Student: This site on a cyclophilin-like protein from Exiguobacterium mixes aromatic rings with charged and polar groups. How does a binder cover the greasy parts without leaving polar ones stranded, away from water?

The target sequence is: MQIEIDDHVVVLELEPNKTTELLRKTAPFTIKMDDLHGNEKFHYFEQSFPVDPKLVRLIEAGDVMMYQNNCLVIFYETLKPTTRYTRIGKIKDVEQLLPRLGHGSVEVRFF

The starting 71-residue minibinder is: DNLSEFLRILGENPRLTRRQKIIIGILYIIKEILEEKLAEAKAEGASRSRIFRLQVGIRVVDYSISQVVNQ

Here is the predicted structure of the unmutated complex.
Amino acid sequence: MQIEIDDHVVVLELEPNKTTELLRKTAPFTIKMDDLHGNEKFHYFEQSFPVDPKLVRLIEAGDVMMYQNNCLVIFYETLKPTTRYTRIGKIKDVEQLLPRLGHGSVEVRFF
Amino acid sequence: DNLSEFLRILGENPRLTRRQKIIIGILYIIKEILEEKLAEAKAEGASRSRIFRLQVGIRVVDYSISQVVNQ
């Protein structure tokens, strides 16, 4: 699966699971992702996904997770989370996106 | 549930000060209240703006918990 922000396209390597199966079937789509404290972009879908929330000991820039059952999260900093996530995948070459991810809301196209 | 997650964090982080433990406990109480309000808002057919603000509030609480734990 690919992600586009502005004119930058990178690959999202999907974790094979029921969540990503539905997410891929939903593509292509464009979502507005809002910022949370300069660590992550997030989007609440109108639909729910099948999820399997697990403890994640370390999140790195480029990690993509599902929070609860309808919130897609792109992380762009390293952190030790205290909540559970379903892993969606990892963005390859995330450094290409970093200048765009540190500012307010962004439009993100998934295809 | 939030109680079991709170207890897990306490057990995994023995270096937390008494003040940090109290703050984290309060944050989990706030999270529980917001989750209850979100469920009520959804059941009542509240506006998307109201639902979104509650969702963001819950994300802010989770972030705050992680900041206290990792400080």

Tutor: We can explore that by comparing each variant with the best design so far. All the structures and binding effects here come from computation, not measurement.

Student: Does R8V in the binder sacrifice predicted binding strength?

Tutor: Yes, it does, so R8 stays. This helix 1 arginine rests against target L55 and hydrogen-bonds to the target T82 backbone. Valine only grazes L55, and the salt bridge from binder E5 to target R84 also disappears. Arginine's reach seems to outweigh any repulsion from nearby R84.

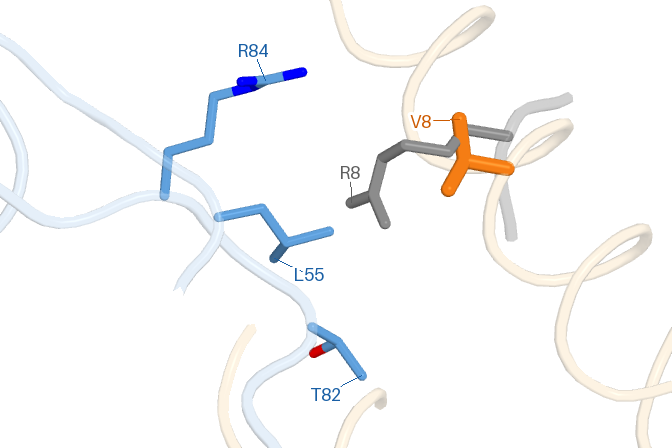
R8V is shown near target L55, T82 and R84, with the old side chain gray, the new one orange and target residues blue. Dashes in these pictures mark polar contacts in a single prediction; the text counts only contacts that most of the models share.

Student: What is the expected affinity change for E5A/V69I?

Tutor: A large decrease, so both are dropped. Binder E5 had paired with target R84, and V69, in helix 3, had touched target T82. The variant cannot be placed reliably on the target, and neither mutation can be blamed alone.

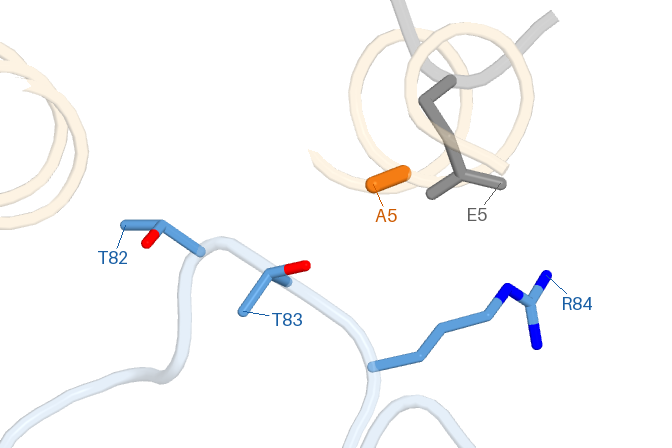
E5A is shown with target T82, T83 and R84.

Student: In the model, does E44A tighten or loosen the complex?

Tutor: Neither; the modelled complex is about as tight as before. This helix 2 position makes no lasting target contact with either side chain. The starting design stands.

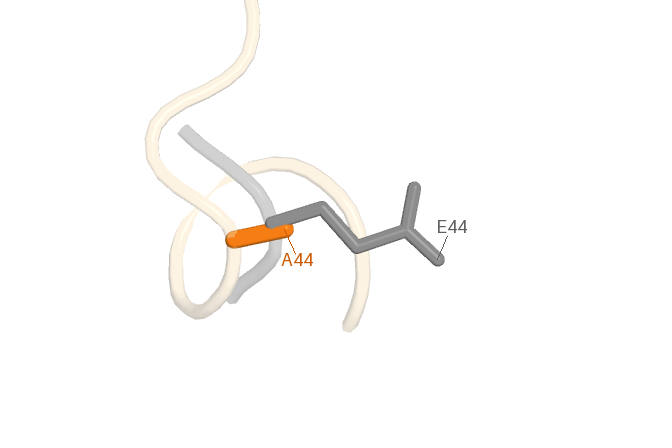
E44A is shown with no target residue close enough to draw.

Student: Does Y63K cost predicted strength?

Tutor: No, strength improves, and K63 is carried forward. In helix 3, tyrosine lay against target H37 and hydrogen-bonded to target N39. Lysine does both, adds contact with target L36 and forms a salt bridge with target E40. Its flexible, positively charged arm probably suits that acidic spot.

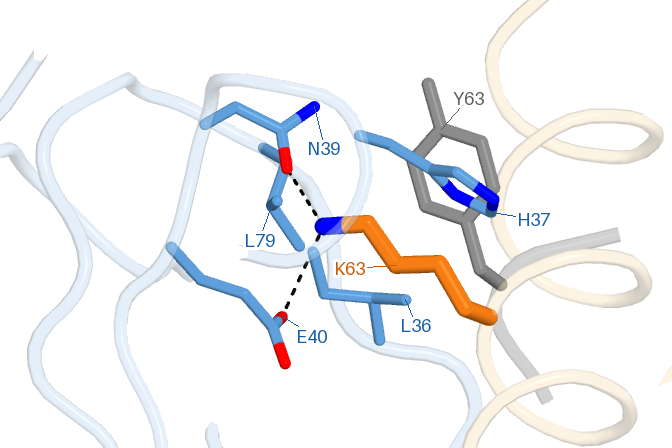
Y63K is shown with target L36, H37, N39 and E40.

Student: How is affinity expected to change with R59V?

Tutor: It falls sharply, so R59 stays. This helix 3 arginine contacts target L36, Y67 and Y85, hydrogen-bonds to Y85 and pairs with target E40. Valine touches target L36, F42 and Y67 but loses both polar links, and may be too small to compensate through packing.

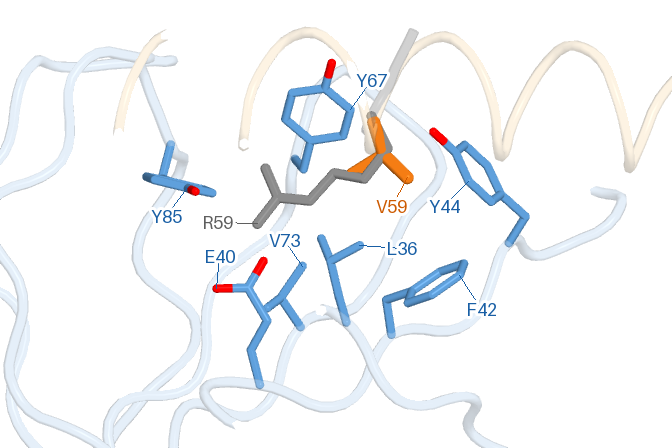
R59V is shown among target L36, E40, F42, Y67 and Y85.

Student: Does D62S/S66Q tighten or loosen the modelled complex?

Tutor: It loosens it greatly and is discarded. In helix 3, binder D62 had hydrogen-bonded to target Y67, and the binder S66 backbone to target T82. No dependable binding arrangement emerges, and the two effects cannot be separated.

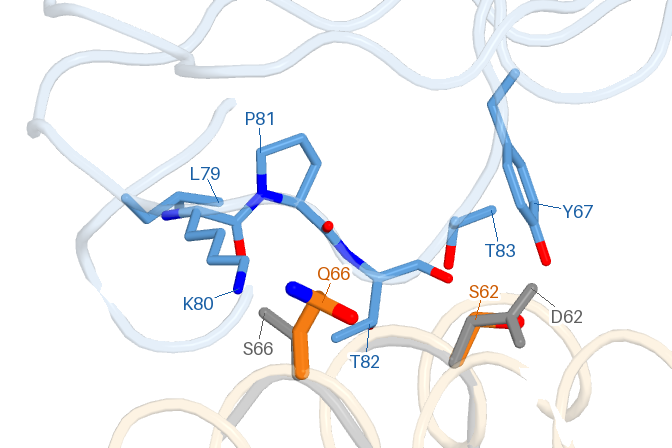
D62S/S66Q is laid onto the earlier design's pose near target Y67, L79, T82 and T83.

Student: Does F52R/S66Y sacrifice computed strength?

Tutor: No, it gains strength and becomes the best design so far. At helix 3 position 52, arginine keeps phenylalanine's contact with target Y44 and adds a salt bridge to target E46. Binder Y66 leans on target L79, replacing the backbone bond to T82, while binder N70 loses its bond to the target K80 backbone. Either mutation could be responsible.

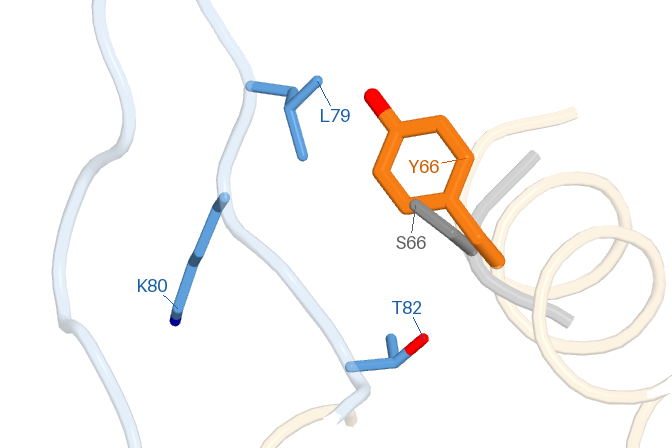
S66Y is shown with target L79, K80 and T82.

Student: What affinity change is expected from Y66A?

Tutor: None to speak of, so Y66 remains. Alanine gives up target L79 but touches target T82 and restores the backbone bond there, and binder N70 regains its bond to target K80. The two arrangements appear to be an even trade.

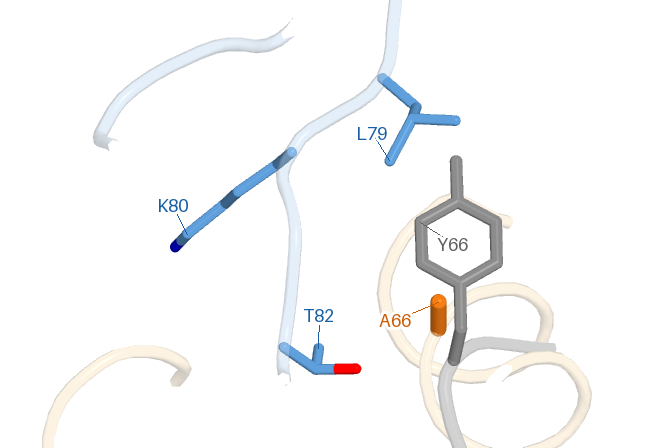
Y66A is shown with target L79, K80 and T82.

Student: In the model, does the reversal K63Y tighten or loosen binding?

Tutor: It loosens it, so K63 stays. Tyrosine still reaches target L36, H37 and N39 but loses the interaction with E40, supporting the idea that the charge pair matters.

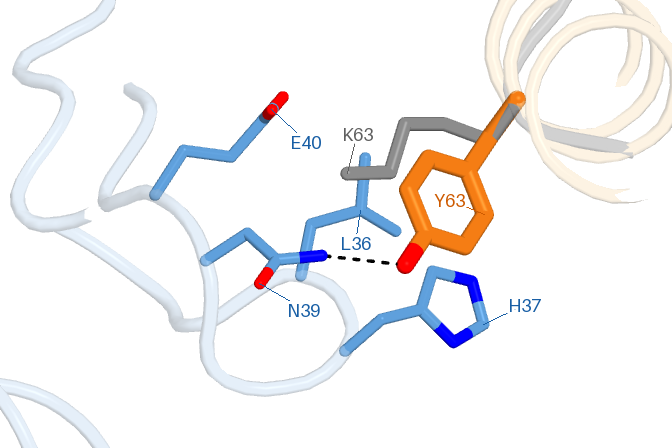
K63Y is shown with target L36, H37, N39 and E40.

Student: Does D62M give up predicted strength?

Tutor: Yes, a great deal, and D62 is retained. Aspartate sits against target Y67 and T83 and hydrogen-bonds to Y67, whereas the methionine variant finds no convincing placement. This single mutation suggests that a short, strong acceptor suits the tyrosine hydroxyl.

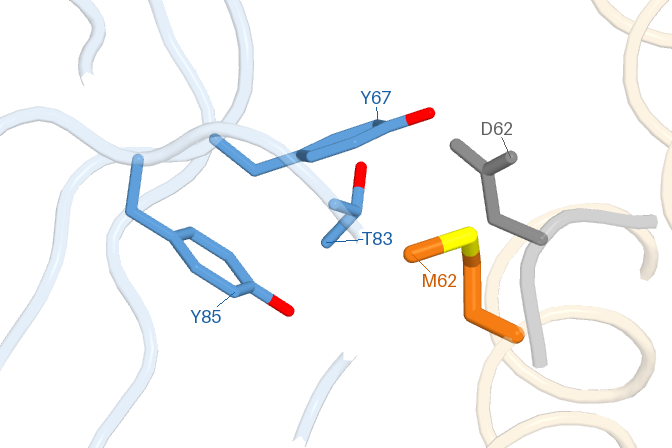
D62M is shown with target Y67, T83 and Y85.

Student: What is the expected affinity change for E5Q/I9Q?

Tutor: A steep decrease, so neither is kept. In helix 1, E5 had paired with target R84 and I9 had covered target T82. Glutamines remove both a charge and a greasy surface, but without a trustworthy structure or separate mutations, their shares are unknown.

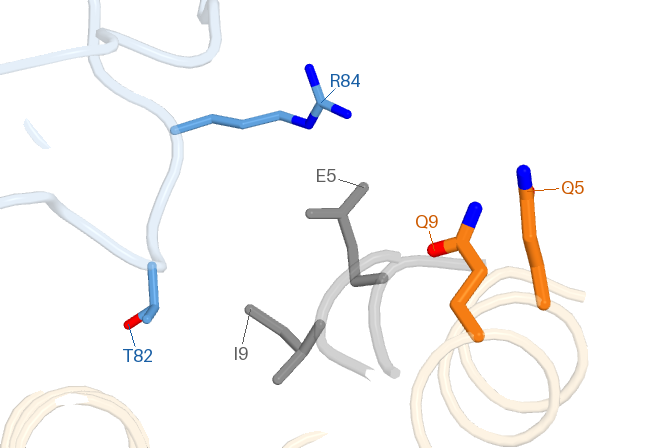
E5Q/I9Q is laid onto the earlier design's pose near target T82 and R84.

Student: Does Q55R tighten or loosen the computed complex?

Tutor: It loosens it severely, so Q55 stays. This helix 3 glutamine lies against target Y44 and shares a backbone hydrogen bond with it. Arginine keeps the contact but not the bond, which may explain only part of so large a drop.

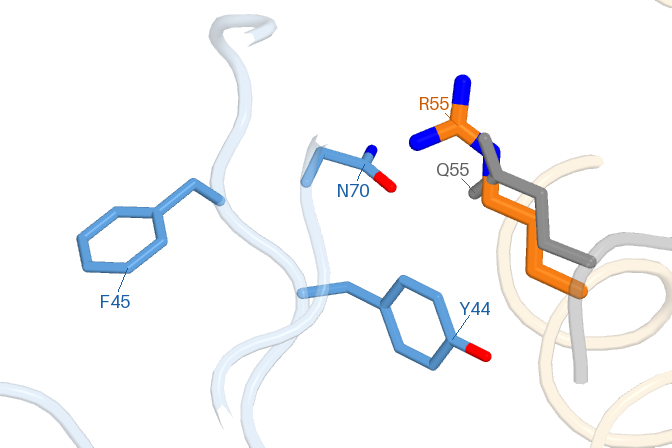
Q55R is shown with target Y44, F45 and N70.

Student: Does E5F/E12R sacrifice modelled strength?

Tutor: Yes, and both are dropped. Binder F5 spreads over target L55, T82, T83 and R84 but cannot form the salt bridge. Also in helix 1, E12 had only brushed L55, while R12 presses on it and bonds to the target V56 backbone. Meanwhile, binder R8 and R59 lose their hydrogen bonds to target T82 and Y85, respectively. The new contacts apparently fail to repay the losses.

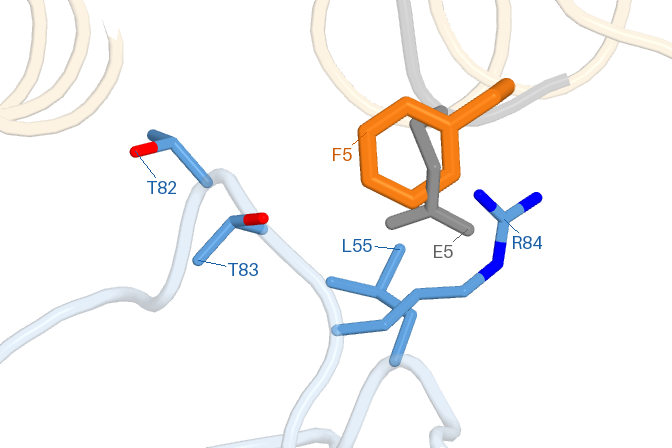
E5F is shown near target L55, T82, T83 and R84, with the old binder laid onto the new pose.

Student: What happens to expected affinity with R52F/K63Y?

Tutor: It decreases, so R52 and K63 remain. The rings still touch target Y44, L36 and H37, but the salt bridges to target E46 and E40 vanish, as does the bond to N39. Since K63Y alone already hurts, this does not establish what R52 contributes.

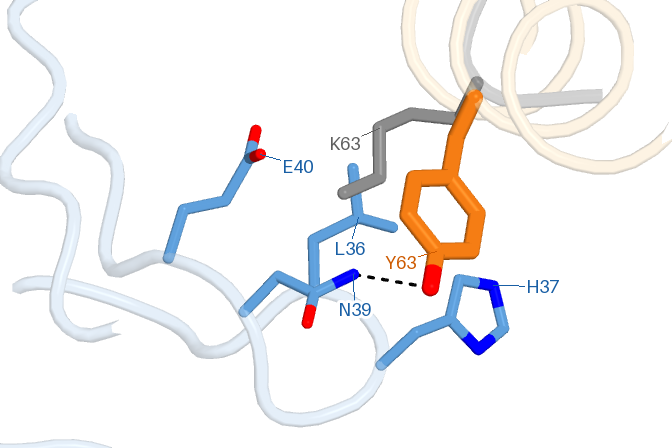
K63Y is shown beside target L36, H37, N39 and E40.

Student: In the model, does Y28S/Q55M tighten or loosen the complex?

Tutor: It loosens it drastically and is set aside, with no reliable structure to inspect. Binder Y28, in helix 2, had only skimmed target T82, whereas Q55 had engaged target Y44. Given Q55R, position 55 is the likelier cause, but Y28S could contribute.

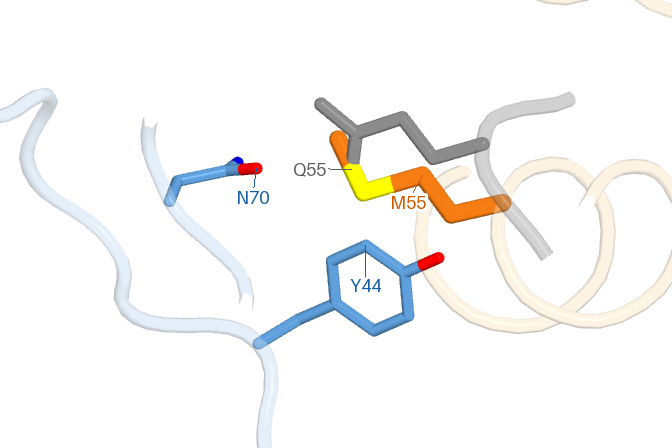
Q55M is shown with target Y44 and N70.

Student: Does R59F sacrifice predicted strength?

Tutor: No, strength improves, and F59 is adopted. Phenylalanine gives up arginine's links to target E40 and Y85, but nestles among target L36, F42, Y44 and Y67, with a backbone hydrogen bond to Y67. Binder R52 and Q55 also gain backbone bonds with target F45 and Q68, respectively. Valine's earlier showing suggests that greasiness alone is insufficient, and that a large ring fills this aromatic patch better.

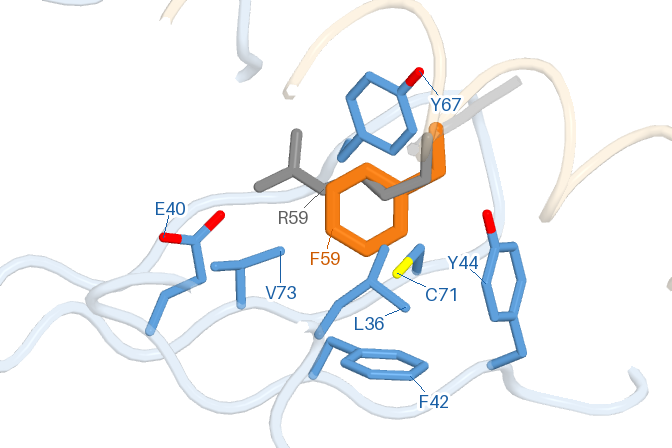
R59F is shown among target L36, E40, F42, Y44 and Y67.

Student: Which design comes out best overall?

Tutor: The one carrying F52R/R59F/Y63K/S66Y. It is predicted to bind far better than the start, with a confidently modelled interface.

Its sequence is: DNLSEFLRILGENPRLTRRQKIIIGILYIIKEILEEKLAEAKAEGASRSRIRRLQVGIFVVDKSIYQVVNQ

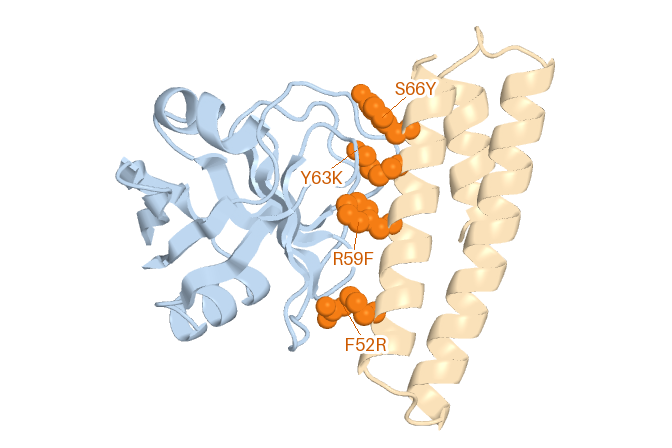
The whole final complex is shown with the target pale blue, the binder pale orange and the side chains of F52R/R59F/Y63K/S66Y as orange spheres.

Student: So what does this target want from a binder?

Tutor: The predictions favor a helix 3 with an aromatic ring at 59 facing target L36, F42, Y44 and Y67, flanked by polar partners: glutamine at 55 for target Y44, aspartate at 62 for target Y67 and lysine at 63 for target E40. Arginine fits at binder position 52, though its own benefit is unproven, and 66 accepts tyrosine or alanine. In helix 1, they favor R8 reaching the target T82 backbone and, on evidence from paired mutations only, acidic E5 and greasy I9.

They disfavor valine at binder positions 8 and 59, arginine at 55, methionine at 62 and tyrosine at 63. Trading a salt bridge for packing pays off in these predictions only where a large ring meets the target's aromatic patch.